Engineer: How does a helical binder grip a surface that mixes aromatic rings, polar loops and charges of both signs? The target is a ricin-type beta-trefoil lectin domain protein from Rhizoctonia solani.

The target sequence: MSFPEGRYRISSVHPENYRLAFYGHWAVQANVSSHVTVEIVNEAGAQKIRFNDHSITPSTSDWFGHENNLDPESRVVQQTPERGLTGQNLLWAITPSGPDVYFIKVWNGDFAWTIPQDPKNPTDILLQPAEGLPNQHWKIVPA

The starting 91-residue minibinder: SGDREVFQKIDGLLQKVEKGASIEENRKALEETLEAIKNSKVSLQFLKFNVNMTMDFIEEMGLKKDSENYKILMKLVKVLKKDVKKAEAAQ

A model of the two together, with the target as the first chain:
Amino acid sequence: MSFPEGRYRISSVHPENYRLAFYGHWAVQANVSSHVTVEIVNEAGAQKIRFNDHSITPSTSDWFGHENNLDPESRVVQQTPERGLTGQNLLWAITPSGPDVYFIKVWNGDFAWTIPQDPKNPTDILLQPAEGLPNQHWKIVPA
Amino acid sequence: SGDREVFQKIDGLLQKVEKGASIEENRKALEETLEAIKNSKVSLQFLKFNVNMTMDFIEEMGLKKDSENYKILMKLVKVLKKDVKKAEAAQ
């Protein structure tokens, strides 16, 4: 299934309006004026997500990914040379759940981007079993 | 950490621009932000994040290239991009 390729802003639905942040790893945060744009592209029937590239230097380390052997403590991470994420570990399945609202799941598993229900600010983006919970919905809006 | 302090300075400057603070206030906030960046050890990915964030803000606000706020934010972007290149060369 394809997703319209392009630039997007991603934020949480419940709790509302936690936006992408990076503090040594991917997180989300509330009460900020800043936005960051990601690029979403299709690959192998799935999606890849990375920073919107304002750099003049191409980067191989911008991709959002996940480790193997997912459990409830797993989180969305940055691809880095140290992690060496490739293949399916960089692939997501983005499926609609409402107007501009989506689930973002691991492509080869039933784990979804999840904000903790009573999150700290900032907080990690967890990968938890996909159950259609309010905190597994993400607003993805064209930038 | 240094990342959090630097981010708070950058976001604070963006808030001032968004809320229509004076150009003098925004220049002062820029200088404080540049000083925080200079005095902090931050990761390559954090630098890229803030380049992208600031560029996205400039586009979203529709700042004219000849405006003082555009010049203020582009100075920040140029410093961050220089640090990105420096960090990439060190890898």

Analyst: It has to cover greasy patches while giving buried polar groups a partner. The structures and binding changes here are all computed, with no measurement to confirm them.

Engineer: Would Val51→Tyr + Asp56→Lys in the binder outcompete the starting design?

Analyst: No, it is predicted to lose badly. In helix 3, Val51 grazes target His54, while Asp56 pairs with target Arg7 and hydrogen-bonds to Thr37 and His54. The variant has no reliable placement. Lysine facing arginine is a plausible cause, though the tyrosine may contribute.

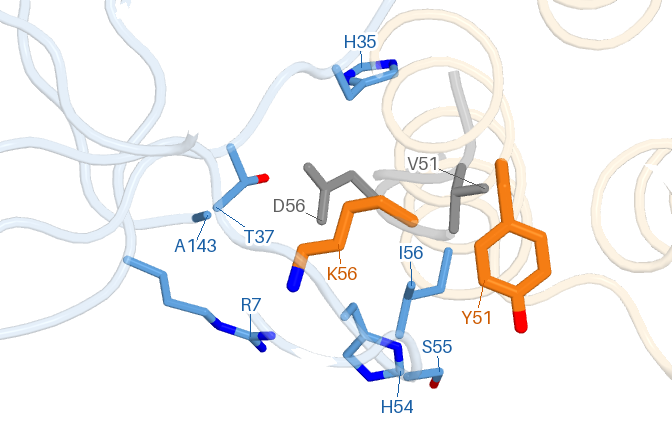
Asp56→Lys and Val51→Tyr near target Arg7, Thr37 and His54, with old side chains gray, new ones orange and target residues blue. In every panel, a dashed line is a polar contact in that particular model; the text counts only contacts that most of the models share.

Engineer: Does Phe7→Tyr favour binding or disfavour it?

Analyst: Neither, the prediction suggests, so it is not kept. This helix 1 ring still lies against target Tyr23 and Gln29, trading contact with Val32 for a hydrogen bond to Gln29. Those changes may cancel.

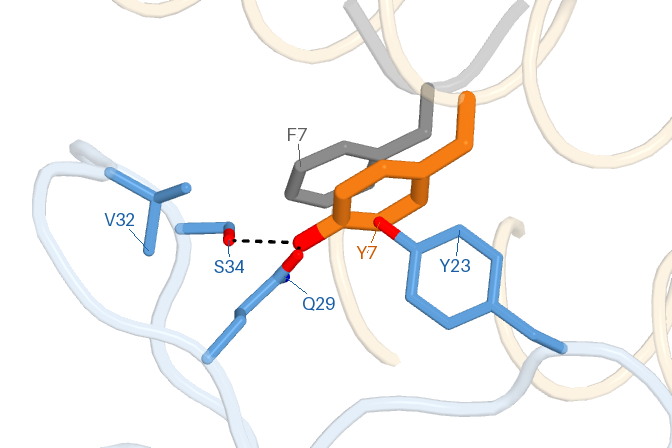
Phe7→Tyr beside target Tyr23, Gln29 and Val32.

Engineer: What's the likely effect of Asp11→Tyr?

Analyst: A large predicted loss in binding. From helix 1, Asp11 touches target Val32 and hydrogen-bonds to the backbone of Ser33 and Ser34. Tyrosine leaves the binding position uncertain, perhaps because its ring is too bulky for that loop.

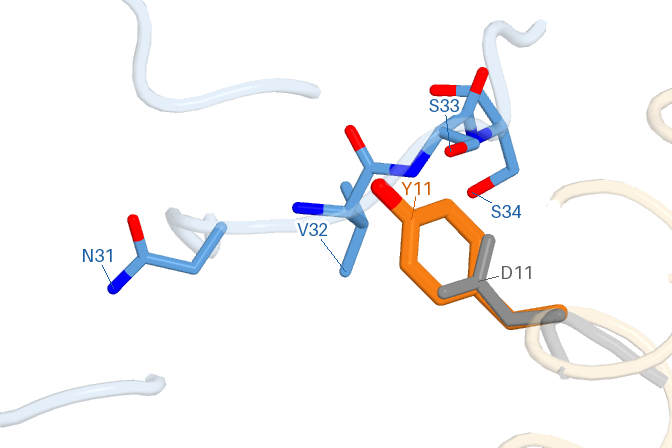
Asp11→Tyr, laid onto the earlier design's pose, near target Val32, Ser33 and Ser34.

Engineer: Does Arg4→Lys + Asp11→Leu improve recognition of the target?

Analyst: No, predicted recognition worsens, and no dependable complex emerges. Arg4, in helix 1, had rested against target Tyr23 and Pro122. Leucine's side chain cannot replace the hydrogen bonds of Asp11, but either substitution could be responsible.

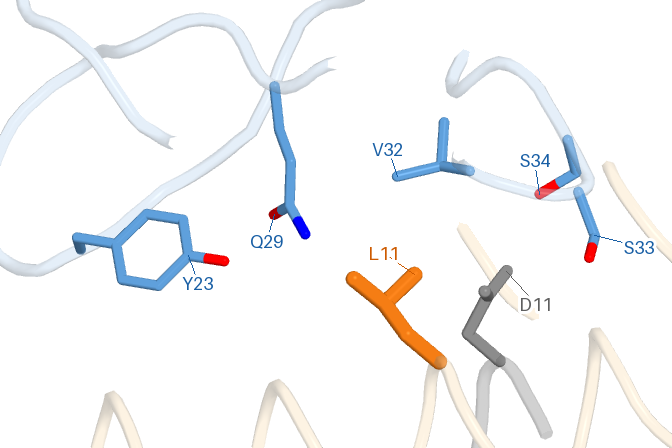
Asp11→Leu near target Val32, Ser33 and Ser34.

Engineer: How does Ser40→Ala stack up against the starting design?

Analyst: Ahead of it on predicted binding, making this the best design so far. Neither residue keeps contact with the target from this spot in helix 2. Alanine favours helices and might steady the fold.

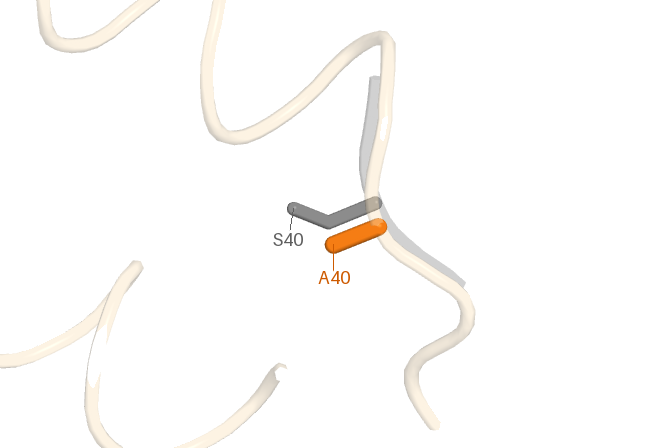
Ser40→Ala, with no target residue close enough to draw.

Engineer: Can I order Arg4→Lys + Lys48→Glu + Phe49→Leu + Glu88→Arg without worrying about losing binding?

Analyst: No, predicted binding drops sharply. In helix 3, Lys48 loses its salt bridges to target Asp53 and Asp62 on becoming an acid. Leu49 still meets target Phe22, Trp26 and Val36 but misses Leu20 and Ala21, which the ring reached. Lys4 lets go of target Pro122, and Arg88 in helix 4 only skims the surface. Reversed charge and a less filled hydrophobic patch are both suspects.

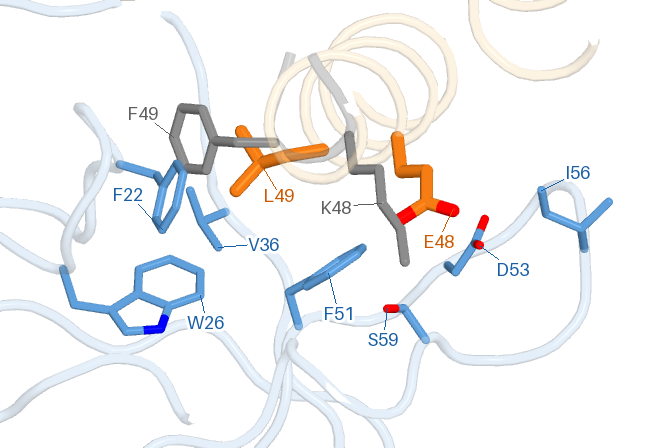
Phe49→Leu and Lys48→Glu near target Phe22, Trp26, Val36 and Asp53.

Engineer: Would Glu18→Leu + Phe57→Met + Glu60→Asp + Lys85→Asn outcompete the best design so far?

Analyst: No, it is expected to lose by a wide margin. Leu18 in helix 1 gives up a hydrogen bond to target Ser33, and Asn85 in helix 4 hardly reaches target Ile56, where lysine had nestled. In helix 3, Met57 settles against target Ser34 and His35, and Asp60 pairs with target Arg9, but these additions apparently fail to compensate.

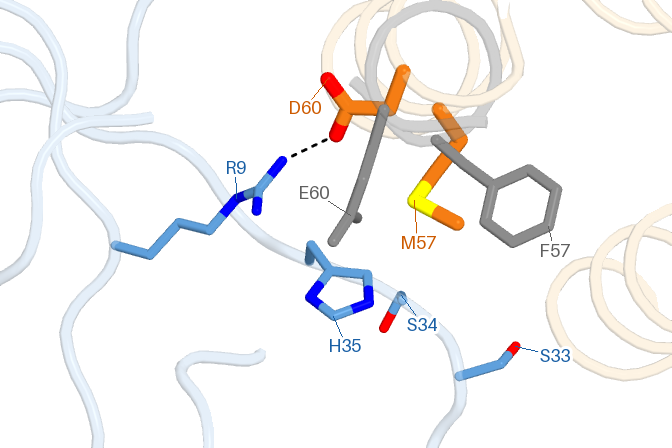
Glu60→Asp and Phe57→Met near target Arg9, Ser34 and His35.

Engineer: Does Arg4→Met + Asp11→Asn + Phe46→Val + Glu88→Ile favour binding or disfavour it?

Analyst: It favours binding in the prediction and becomes the best design so far, retaining Ala40. Asn11 keeps aspartate's size and polarity but can also donate hydrogen bonds, and it engages the backbone of target Asn31 and Ser33. Met4 stays on target Tyr23, Val46 in helix 3 stays on target Phe22, and Ile88 makes no lasting contact. The binder's Gln8 also gains a hydrogen bond to target Gln29. No one substitution can take the credit.

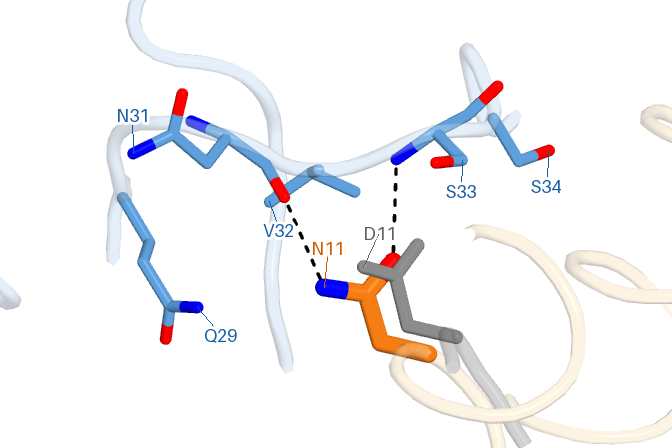
Asp11→Asn near target Asn31, Val32 and Ser33.

Engineer: What's the likely effect of Phe7→Glu + Glu18→Thr + Gln45→Ile + Asn52→Arg?

Analyst: Likely a large loss, with no trustworthy pose. Glutamate replaces a ring that covered target Ala21, Tyr23 and Val32. Long arginine replaces the helix 3 asparagine bonded to the backbone of the target's own Asn52 and His54. Glu18's bond to target Ser33 and Gln45's contact with target Phe22 are also at stake, so the cause is unresolved.

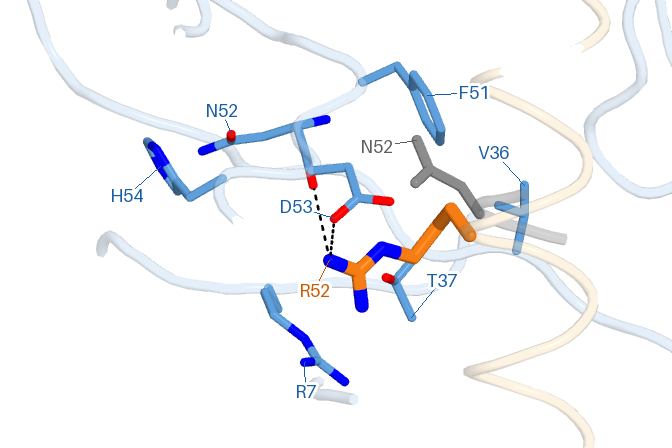
Asn52→Arg near target Phe51, Asn52 and His54.

Engineer: Does Val42→Gly + Ala87→Leu improve recognition?

Analyst: Yes, predicted recognition improves, and this is now the best design so far. Position 42 is in a loop and 87 in helix 4, and neither holds the target before or after. The binder's Phe7 regains target Gln29 while Glu60 loses a bond to target His35, which hardly explains the gain. An effect on the binder's shape is possible.

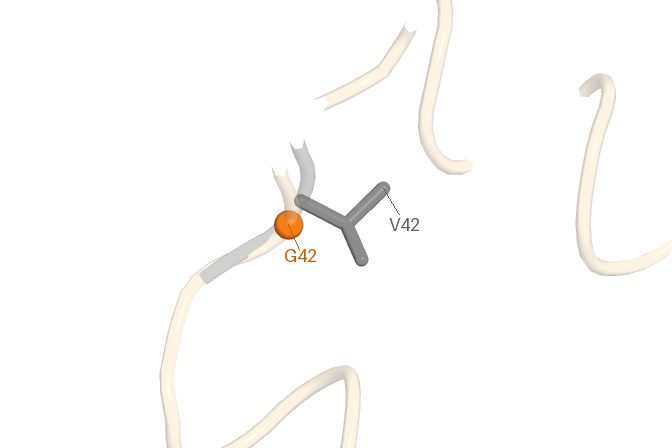
Val42→Gly, with no target residue close enough to draw.

Engineer: How does Gln8→Phe stack up against that design?

Analyst: Behind it on predicted binding. This helix 1 position swaps a hydrogen bond to target Gln29 for simple contact, and nearby Asn11 shifts its backbone bond from target Asn31 to Ser34. A polar partner seems to suit Gln29 better here.

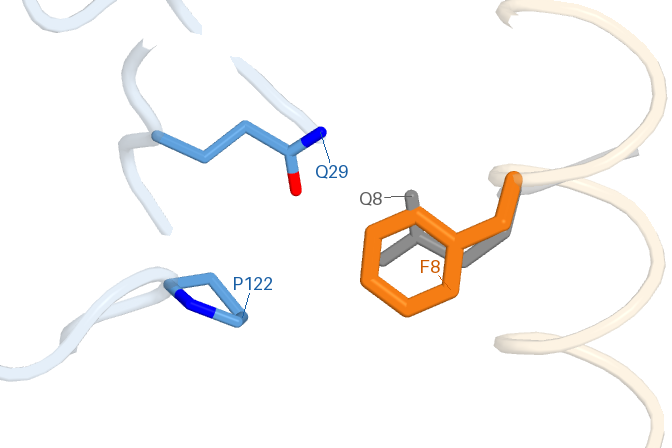
Gln8→Phe beside target Gln29 and Pro122.

Engineer: Can I order Gln45→Glu + Phe49→Trp + Phe57→Ser + Glu59→Phe without risking binding?

Analyst: No, binding is expected to fall steeply. All are in helix 3. Glu45 brings negative charge close to target Glu82, and Phe59 abandons a salt bridge with target Arg7 to lean on His54. Ser57 trades contact with target Ser33 and Ser34 for a backbone bond to His35. Trp49 touches more of the hydrophobic patch, so extra contact evidently guarantees nothing.

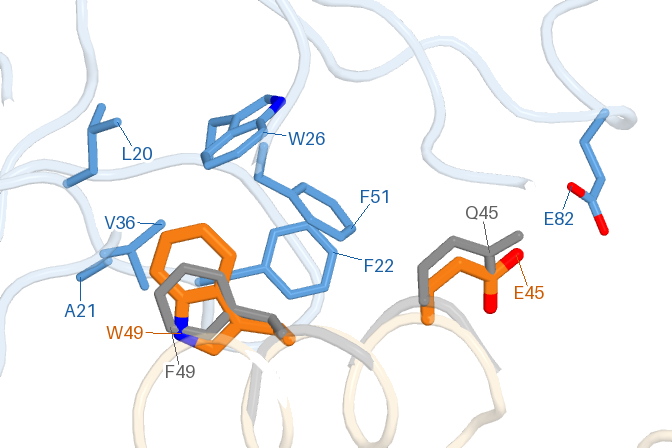
Phe49→Trp and Gln45→Glu near target Phe22, Trp26, Phe51 and Glu82.

Engineer: Would Phe49→Ile + Asn52→Val + Met55→Gln + Glu60→Asp outcompete the best design so far?

Analyst: No, the prediction has it losing heavily. Ile49 picks up target Phe51 but misses Ala21 and Val36. Val52 cannot make asparagine's hydrogen bonds to the target backbone, and Gln55 leaves target His54, where methionine had rested. Asp60 again pairs with target Arg9, apparently too little to offset a looser hold by helix 3.

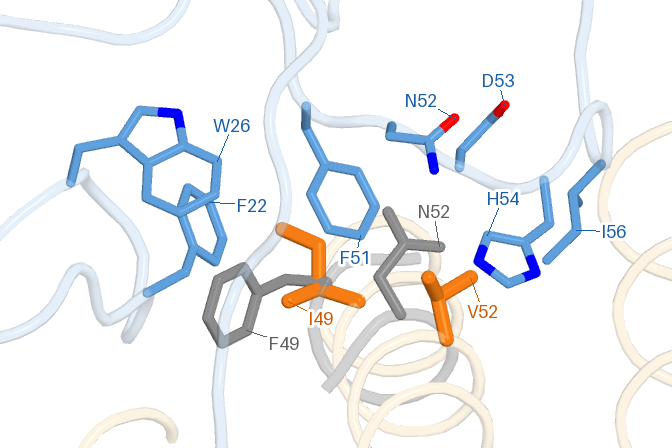
Phe49→Ile and Asn52→Val near target Phe22, Trp26, Phe51 and His54.

Engineer: Does Lys81→His favour binding or disfavour it?

Analyst: It strongly disfavours predicted binding. Lys81 extends from helix 4 along target Ser55 and Ile56 to hydrogen-bond with the His54 backbone. Histidine yields no convincing arrangement, perhaps because it is shorter, stiffer and usually neutral.

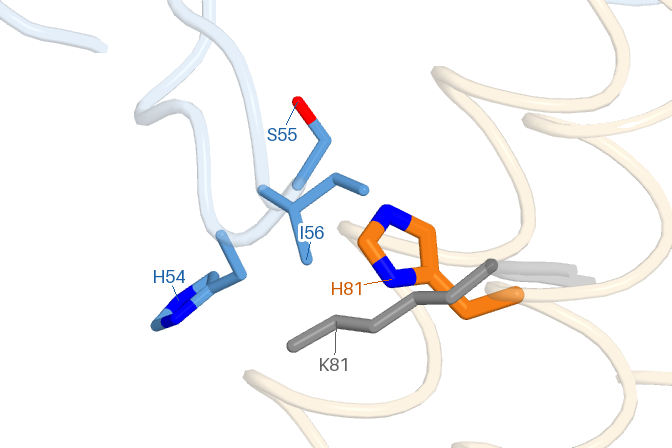
Lys81→His, laid onto the earlier design's pose, near target His54, Ser55 and Ile56.

Engineer: What's the likely effect of Met4→Lys + Phe7→Tyr + Gln45→Arg + Asn69→Asp?

Analyst: Likely a severe loss, with the docking uncertain. Positive charges replace Met4 on target Tyr23 and Gln45 on target Phe22 and Thr80. Asn69, in helix 4, had no stable contact. Tyr7 alone looked neutral in the starting design, so suspicion leans toward the other substitutions or their combination.

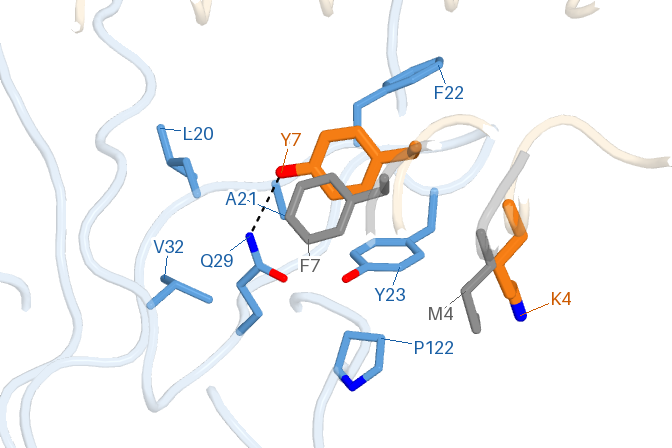
Phe7→Tyr and Met4→Lys near target Tyr23, Gln29, Val32 and Pro122.

Engineer: Does Phe7→Tyr + Asn52→Lys + Asp56→Asn + Phe57→Tyr improve recognition?

Analyst: No, predicted recognition is far poorer, and the binder finds no clear seat. Asn56 lacks the charge to pair with target Arg7, and Lys52 replaces the short amide bonded to the target backbone. Both could matter, as could the hydroxyls added to the rings facing target Tyr23 and Ser34.

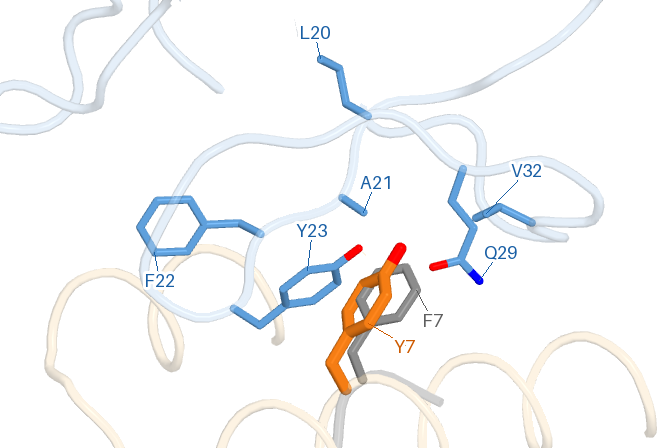
Phe7→Tyr, laid onto the earlier design's pose, near target Tyr23, Gln29 and Val32.

Engineer: How does Met4→Val stack up against the best design so far?

Analyst: Far behind on predicted binding. Valine still touches target Tyr23, but other binder contacts lapse: Gln8 with target Gln29, Val46 with Tyr23, and Phe57 with Ser34. A short, branched side chain may seat helix 1 less well.

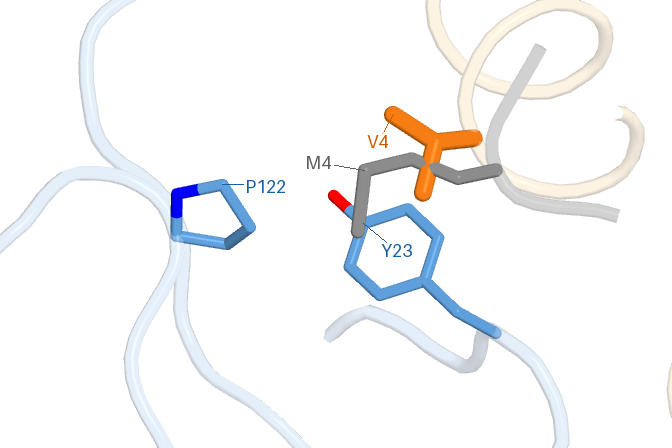
Met4→Val beside target Tyr23 and Pro122.

Engineer: Which design is best overall, and what does this target want?

Analyst: The best carries Arg4→Met + Asp11→Asn + Ser40→Ala + Val42→Gly + Phe46→Val + Ala87→Leu + Glu88→Ile. It is predicted to bind far better than the start, with a confidently modelled interface.

Its sequence: SGDMEVFQKINGLLQKVEKGASIEENRKALEETLEAIKNAKGSLQVLKFNVNMTMDFIEEMGLKKDSENYKILMKLVKVLKKDVKKLIAAQ

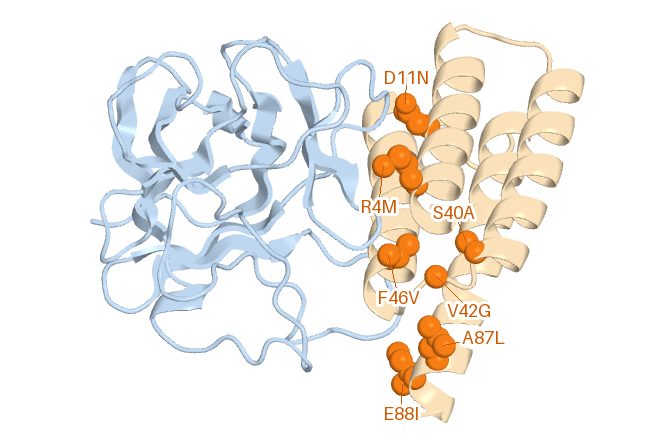
The whole final complex, with the target pale blue, the binder pale orange and side chains that differ from the start as orange spheres.

Analyst: In helix 1, the predictions favour flexible methionine at 4 and an aromatic ring at 7 against target Tyr23, glutamine at 8 for target Gln29, and a small polar residue at 11 for the loop around target Ser33. In helix 3, they favour keeping Phe49 against target Phe22 and Trp26, Asn52 on the target backbone, Lys48 by target Asp53 and Asp62, and Asp56 and Glu59 by target Arg7, though those positions change only alongside others. Helix 4 needs the reach of Lys81 to the target's His54 backbone, it appears, and positions away from the interface can help too. The predictions argue against facing like charges, placing rings at 8 or 11, shortening 4 to valine, and giving up backbone hydrogen bonds for greasy contact.